# A nanobody against a RidA family protein

## The starting interface

The starting design was a 122-residue nanobody, modelled against a RidA family protein. Every structure and binding outcome described here is a computational prediction, and none comes from an assay.

Target sequence: MERNTSNCKIVRGAAHGNLPFSRYVAVGNTVYISGIVGRDPISHELERNSLGKQTRVALSVIESILGEAGASLGDVMKATIFVTDMSRYGEVNIAYRDVFGANLPARTCVEVKSLPDPEAQVEIDVIACRREG

Starting nanobody: QVQLQESGGGSVQAGGSLKLSCAASGRIFSIYAMGWFRQAPGQDREFVATILSLGVTFYADSVKGRFTISRDNAKNTGYLQMNSLKPEDTAVYYCAARPPSLGREEDAYEYWGQGTQVTVSS

A model of the two together, with the target as the first chain:
Amino acid sequence: MERNTSNCKIVRGAAHGNLPFSRYVAVGNTVYISGIVGRDPISHELERNSLGKQTRVALSVIESILGEAGASLGDVMKATIFVTDMSRYGEVNIAYRDVFGANLPARTCVEVKSLPDPEAQVEIDVIACRREG
Amino acid sequence: QVQLQESGGGSVQAGGSLKLSCAASGRIFSIYAMGWFRQAPGQDREFVATILSLGVTFYADSVKGRFTISRDNAKNTGYLQMNSLKPEDTAVYYCAARPPSLGREEDAYEYWGQGTQVTVSS
Repeated sequence: MERNTSNCKIVRGAAHGNLPFSRYVAVGNTVYISGIVGRDPISHELERNSLGKQTRVALSVIESILGEAGASLGDVMKATIFVTDMSRYGEVNIAYRDVFGANLPARTCVEVKSLPDPEAQVEIDVIACRREG
Repeated sequence: QVQLQESGGGSVQAGGSLKLSCAASGRIFSIYAMGWFRQAPGQDREFVATILSLGVTFYADSVKGRFTISRDNAKNTGYLQMNSLKPEDTAVYYCAARPPSLGREEDAYEYWGQGTQVTVSS
């Protein structure tokens, strides 16, 4: 039985400075977003006293990157959430539910020892499927 | 390409209020991060406030409780409401935006306005 390979167009967001990864990769209608922490892209500040705010910031940046790739938060199919303190899980859920509303993605949330940004308490990546064109 | 135009600057007495506007040209600004910076004579440009696409805000400590940043996505316009103004707030105020389509390098390109003067007299 002969296997066929599909012809998938690949689009890459620019690398982040000298870091060895793209901000996103789109393959066909599927968009993979790199992990994003809750740091303000303008002031470069991070709110250490509110995991909810860090979550909203991360999702706002994700929304911006999705927009560059031709997608929106409503197109998100899967979210993966990394937290450094699971006892504050409720703060993440409140912010997350407020952002996604009724269109809830499939989700994984795990506690990790640390994140690449030592001040970050949450990191989120998403996979989206573009439906508009 | 995006053009930013500030307005609403002027002179006020200490304790007064001003509202700055930042009109953006172009078609899709609802997903931009937008912010305000200021520069007094002889000083470095300093951060004042940010508003993100989902409405999350940040403020410099020097303006917390006195300034409020907002945006009207239907008008592609950001605002900075400045209350309880002090002589130390005297500066040229600049609007900035970071677009998603140019976010290939997070710090590579930001759009800036020309600035609007705010003067607060004693």

Residues are numbered sequentially along each chain, not by an antibody numbering scheme.

The nanobody sat across a target helix, from K53 to E68, and a neighbouring loop, from D40 to E45. In its CDR2, L52, L54 and V56 lay along the helix, S53 hydrogen-bonded to target E63, and F58 bridged helix and loop. Its A33, F37, F47, T50 and R98 surrounded target I42, with T50 also hydrogen-bonding to target D40. Binder I31 in CDR1 and P100 in CDR3 rested against target S64.

## CDR3 and CDR1 beside the helix

The first mutant carried P99V in CDR3, which rendered the binder far more potent in the prediction. Binder P99 had made no lasting contact with the target, and the valine only grazed target E68, too little to explain such a gain. Replacing proline frees the backbone, so the loop may have settled more comfortably. This mutant became the running best.

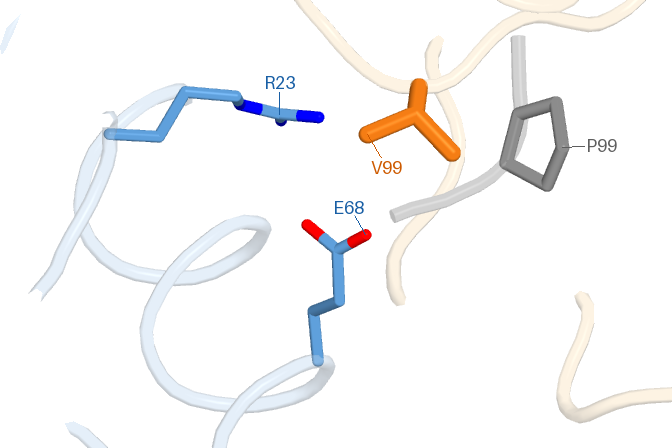
P99V near target R23 and E68, with the old side chain in gray, the new one in orange and the target's residues in blue. Dashes in these pictures mark polar contacts in a single prediction; only those that persist from model to model count as bonds in the text.

With S53T, V99N and P100Y in place, predicted binding was weaker than for the running best. Binder T53 kept serine's hydrogen bonds to target E63 and the S60 backbone, while N99 lost the faint touch on E68. Y100 still met target S64, reached P41 and V61, and hydrogen-bonded through its backbone to R23. However, binder L54 lost its backbone hydrogen bond to target S60. The large ring may have disturbed the fit, though no single mutation could be blamed. None was kept.

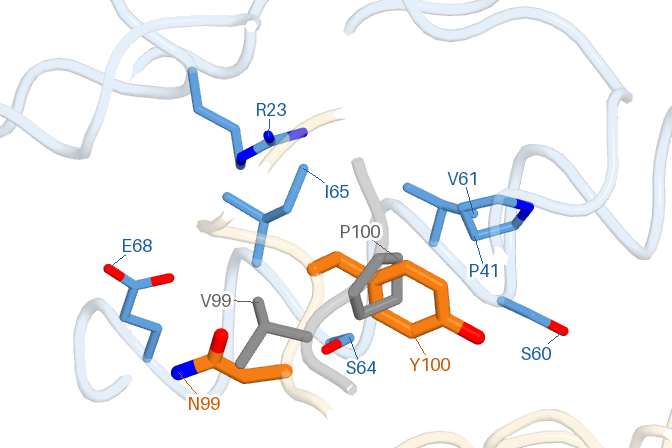
P100Y and V99N, with target R23, P41, V61, S64 and E68.

The mutant combining I28F, A33P and G103S, modelled on the target, seemed to bind about as well as the running best. Binder position 28 stayed clear of the target with either side chain. P33 added target P41 to alanine's contact with I42, and S103 reached target L19. Elsewhere, binder R98 hydrogen-bonded to target H44 and binder E106 met H16. These extra contacts brought no net benefit, and the running best stood.

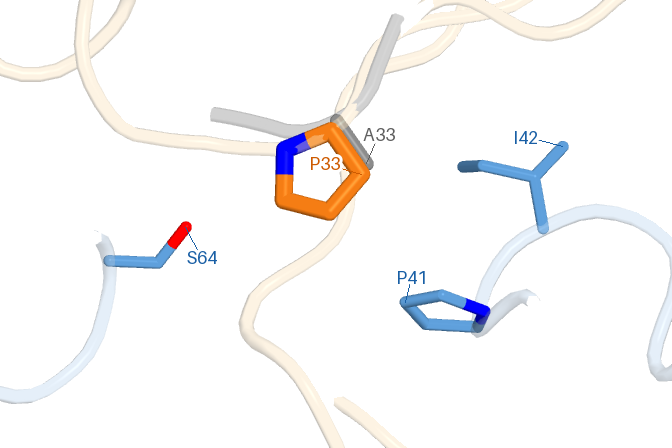
A33P, with target P41, I42 and S64.

In simulations of the complex, the P100L mutant was predicted to bind far less favorably than the running best. The leucine left proline's place against target S64 for S60 and V61, and the whole nanobody moved. Binder I31 lost its backbone hydrogen bond to target S64 and its contact with G67, and binder F47 came away from I42. As with the tyrosine mutant, this suggested that a compact, rigid residue suited position 100 better than a larger one. Proline stayed.

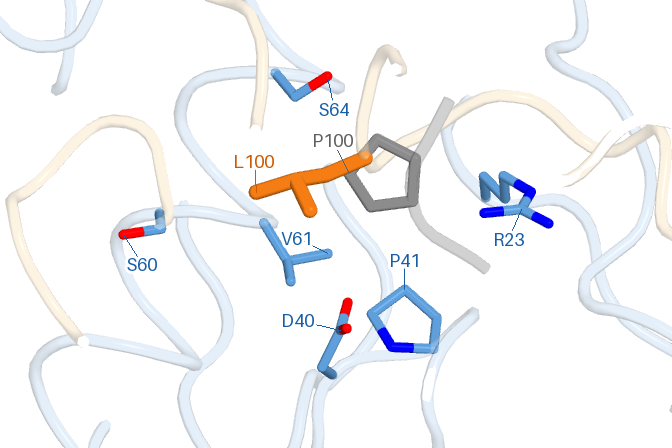
P100L, with target S60, V61 and S64 among the residues drawn.

## Around the P41–I42 loop and the CDR3 tip

Once L52I and L102M were introduced, the binder was predicted to hold the target more loosely. Binder L52 had touched target P41, V57 and S60, but isoleucine, which branches closer to the backbone, missed V57. Binder V56 lost V57 too, and L54 lost its backbone hydrogen bond to S60. In exchange, binder S53 hydrogen-bonded to target S64, and M102 reached F21, S34 and I36, where leucine had had no regular partner. These gains apparently did not offset a looser CDR2, and the pair was dropped.

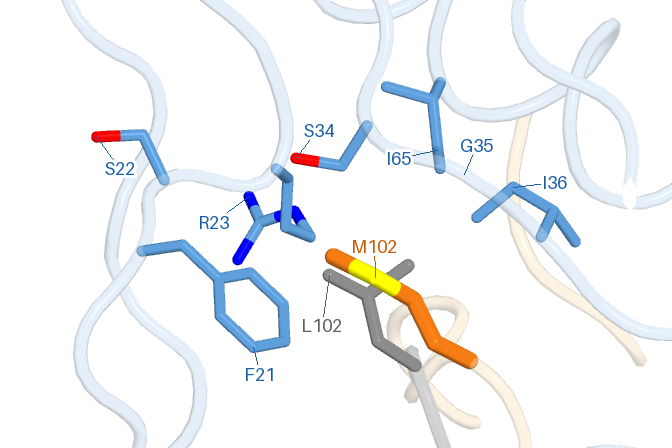
L102M, with target F21, S34 and I36 among the residues drawn.

R104N rendered the binder neither more nor less potent in the model. Neither arginine nor asparagine made persistent contact with the target from this CDR3 position, so the positive charge appeared to matter little. The mutation was not carried forward.

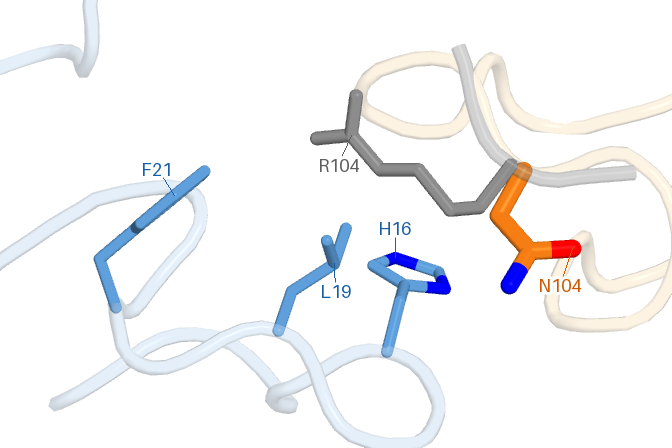
R104N, with target H16, L19 and F21.

With A33P and R98I in place, computed binding was stronger than for the running best. Binder P33 again touched both target P41 and I42. R98 had been leaning on target P41, whereas I98 lay against I42. Nonpolar side chains are natural partners for these two greasy residues, and isoleucine avoids burying a charge beside them. A33P had brought no gain in its earlier combination, which hinted at a role for R98I, but that mutation was never tested alone. Both entered the running best.

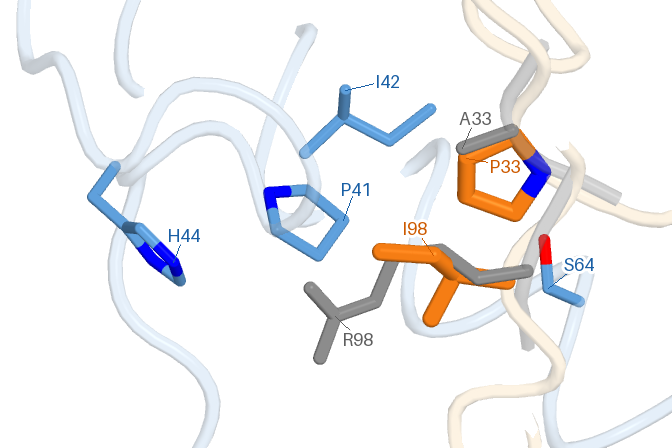
R98I and A33P, with target P41, I42, H44 and S64.

## Small polar residues facing E63 and E68

The S53T and S101G mutant, modelled in the complex, was seemingly no different as a binder. Threonine retained the hydroxyl at binder position 53, and with it the hydrogen bonds to target E63 and the S60 backbone. G101 gave up serine's hydrogen bond to target E68 and only brushed H16, I36, V61 and I65. Nearby, binder P100 picked up target V61, and L102 picked up F21 and R23, perhaps compensating. Neither mutation was taken up here.

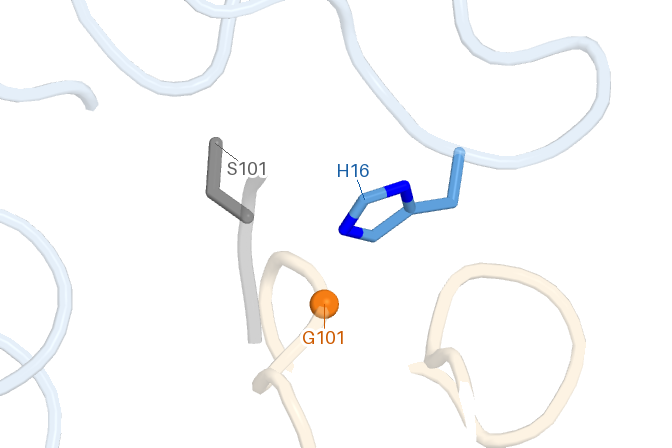
S101G near target H16, with the old binder laid onto the new pose.

In simulations, the mutant with S101G alone was computed to bind about as favorably as the running best. The hydrogen bond to target E68 again disappeared, leaving light contacts with R23, V61 and I65. Binder L102 settled against target R23, while binder R104 came up against target R39, an awkward meeting of like charges. The serine hydroxyl thus seemed dispensable, although removing it gained nothing and the running best was unchanged.

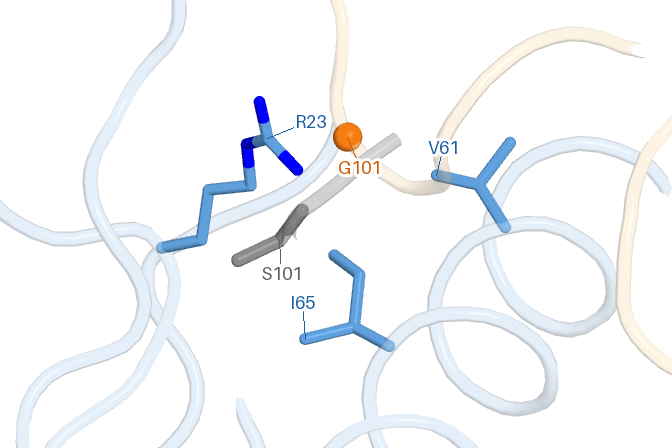
S101G near target R23, V61 and I65, with the old binder laid onto the new pose.

Once S53T and D107S were made, the binder was expected to bind as before. Binder T53 once more preserved serine's hydrogen bonds, supporting the idea that either small hydroxyl residue could serve. Binder D107 had no regular partner in the running best, and S107 merely skimmed target P41. Binder P100 again gained target V61, and L102 gained F21 and R23, without net effect. These mutations were set aside.

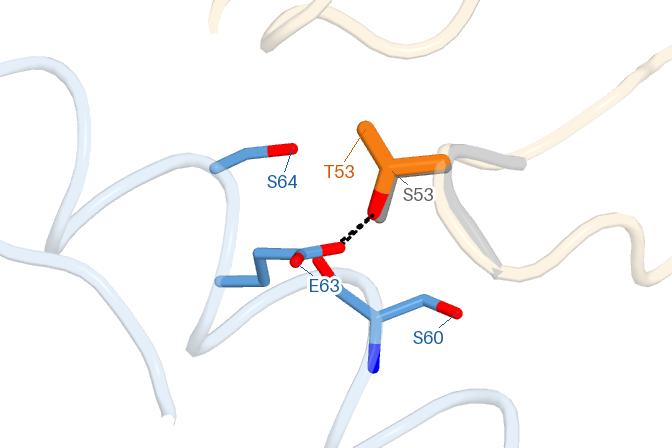
S53T, with target S60, E63 and S64.

## CDR2 along the helix

G35F together with V56E rendered the binder far less potent by prediction. Binder G35 had been just within reach of target I42, and V56 had nestled against target K53, R56 and V57. The mutant could not be placed reliably on the target, so its contacts were unknown. Phenylalanine may have crowded the space around I42. Glutamate, despite the positive charges nearby, may have been a poor substitute for valine against V57 and the hydrocarbon stems of K53 and R56. Both were discarded.

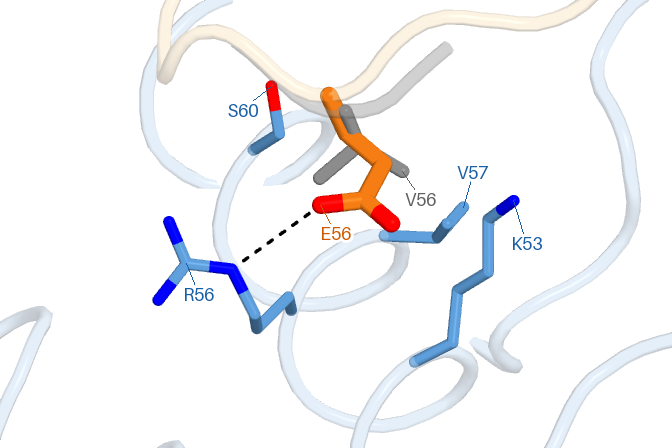
V56E, with target K53, R56, V57 and S60.

With Y32N, M34I and V56L in place, modelled binding was far weaker than for the running best. Binder N32 kept tyrosine's slight contact with target S64 but not E68, and I34 grazed I42 as methionine had. L56 held target R56 and V57 but lost K53. Binder S53 gained hydrogen bonding to target S60, while L54 lost both its backbone bond to S60 and its contact with L73. Valine's short, branched shape may have fitted best, though the CDR1 mutations could also have altered the loop's support. None was retained.

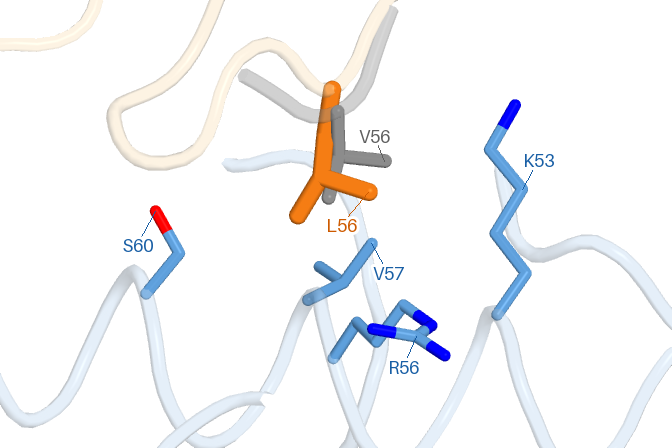
V56L, with target K53, R56, V57 and S60.

The L52W and L102K mutant, modelled with the target, appeared to be a far weaker binder. Binder W52 hydrogen-bonded to target D40 and spread onto I42 and V61, keeping P41 and S60 but, like isoleucine before it, missing V57. K102 kept only leucine's faint contact with target A14, losing E68. Meanwhile, binder I31 lost its backbone hydrogen bond to target S64, P33 left P41, and F37 left I42. The bulky ring plausibly made its contacts at its neighbours' expense. Both leucines stayed.

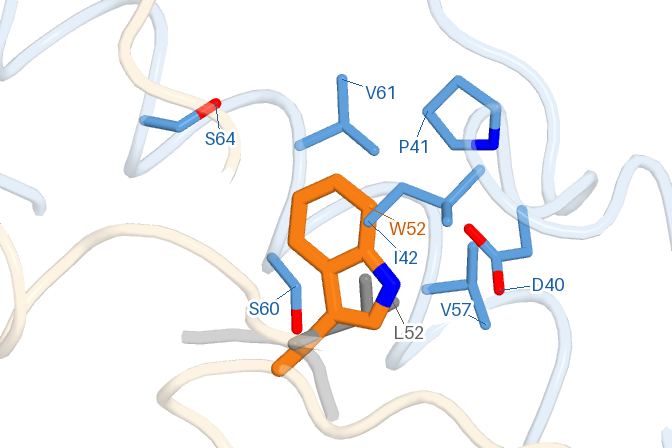
L52W, with target D40, P41, I42, V57, S60 and V61.

## The surfaces around I42 and D40

In simulations, the mutant carrying A96I, S101G and E106S was predicted to bind more favorably than the running best. Binder A96 had not engaged the target, but the longer I96 reached I42, extending the nonpolar cluster around it. G101 replaced serine's hydrogen bond to target E68 with one from its backbone, and formed another with the backbone of target A14. Binder position 106 made no lasting contact before or after. Since S101G alone had been neutral, the gain presumably needed at least one of the other mutations. All three joined the running best.

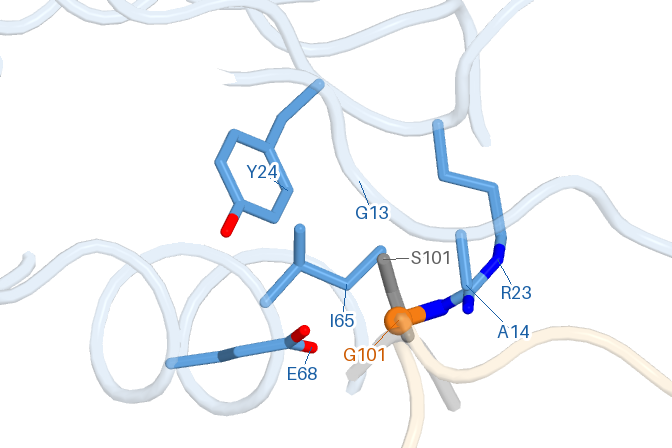
S101G, with target A14, R23 and E68 among the residues drawn.

Once T50F, S53N and F58K were introduced, the binder was predicted to bind far more loosely. Binder F50 touched target P41 and I42 but lacked threonine's hydrogen bond to D40. N53 bonded to target S64 instead of E63 and S60. F58 had covered target D40, E45, K53 and V57, whereas K58 scarcely reached D40 and S43.

The nanobody also slid out of position. Its P33 lost target I42, F47 lost S43, and T57 lost its backbone hydrogen bond to K53. New contacts from binder Y32, V99 and G103 to target E68, H16 and R39, respectively, evidently did not compensate. Several anchors had changed at once, so the loss could not be assigned to one, and the mutant was dropped.

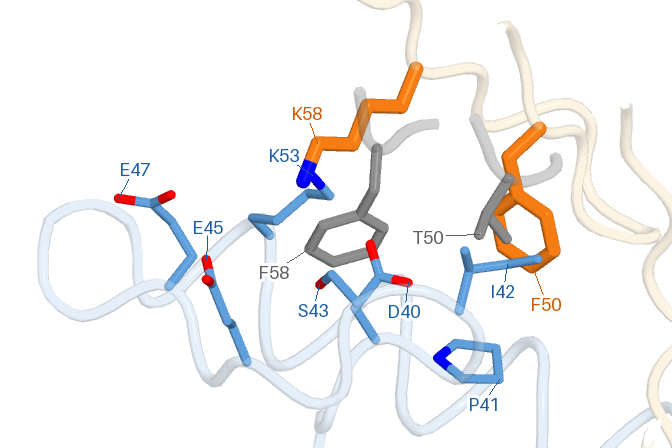
F58K and T50F, with target D40, P41, I42, S43, E45 and K53.

## The design and its site

The best design overall carried A33P, A96I, R98I, P99V, S101G and E106S. It was predicted to bind far better than the start, with a confidently modelled interface.

Final nanobody: QVQLQESGGGSVQAGGSLKLSCAASGRIFSIYPMGWFRQAPGQDREFVATILSLGVTFYADSVKGRFTISRDNAKNTGYLQMNSLKPEDTAVYYCIAIVPGLGRESDAYEYWGQGTQVTVSS

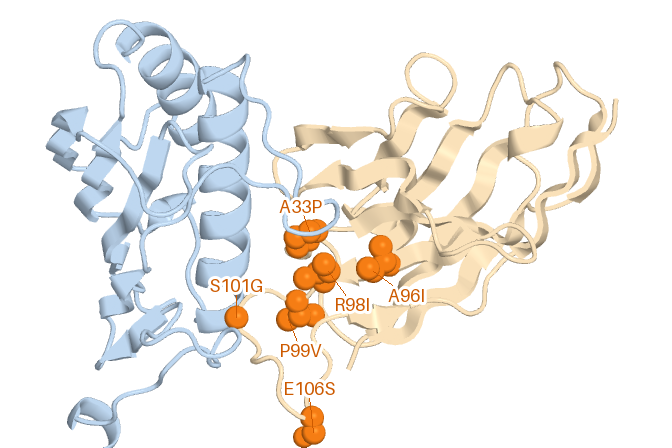
The whole final complex, with the target in pale blue, the binder in pale orange and the side chains that differ from the start as orange spheres.

The predictions favored a nonpolar cradle for target P41 and I42, formed by binder P33, F37, F47, I96 and I98. Beside it, they favored retaining the T50 hydroxyl for target D40 and the F58 ring across loop and helix.

Along the helix, they favored the original CDR2: L52 reaching target V57, serine or threonine at 53 for E63, L54 against L59 and L73, a compact V56, and the T57 backbone bonded to K53. The binder's I31 backbone and P100 held target S64. In CDR3, valine was preferred to proline at 99, and in the final combination the backbones of G101 and L102 bonded to target A14, E68 and R23.

The predictions disfavored leucine at binder position 100, as well as combinations that put bulky rings at 35, 50, 52 or 100 or replaced L52, V56 or F58. Extra contacts were no guarantee of stronger predicted binding, particularly when they cost the binder its hold on the helix or on I42.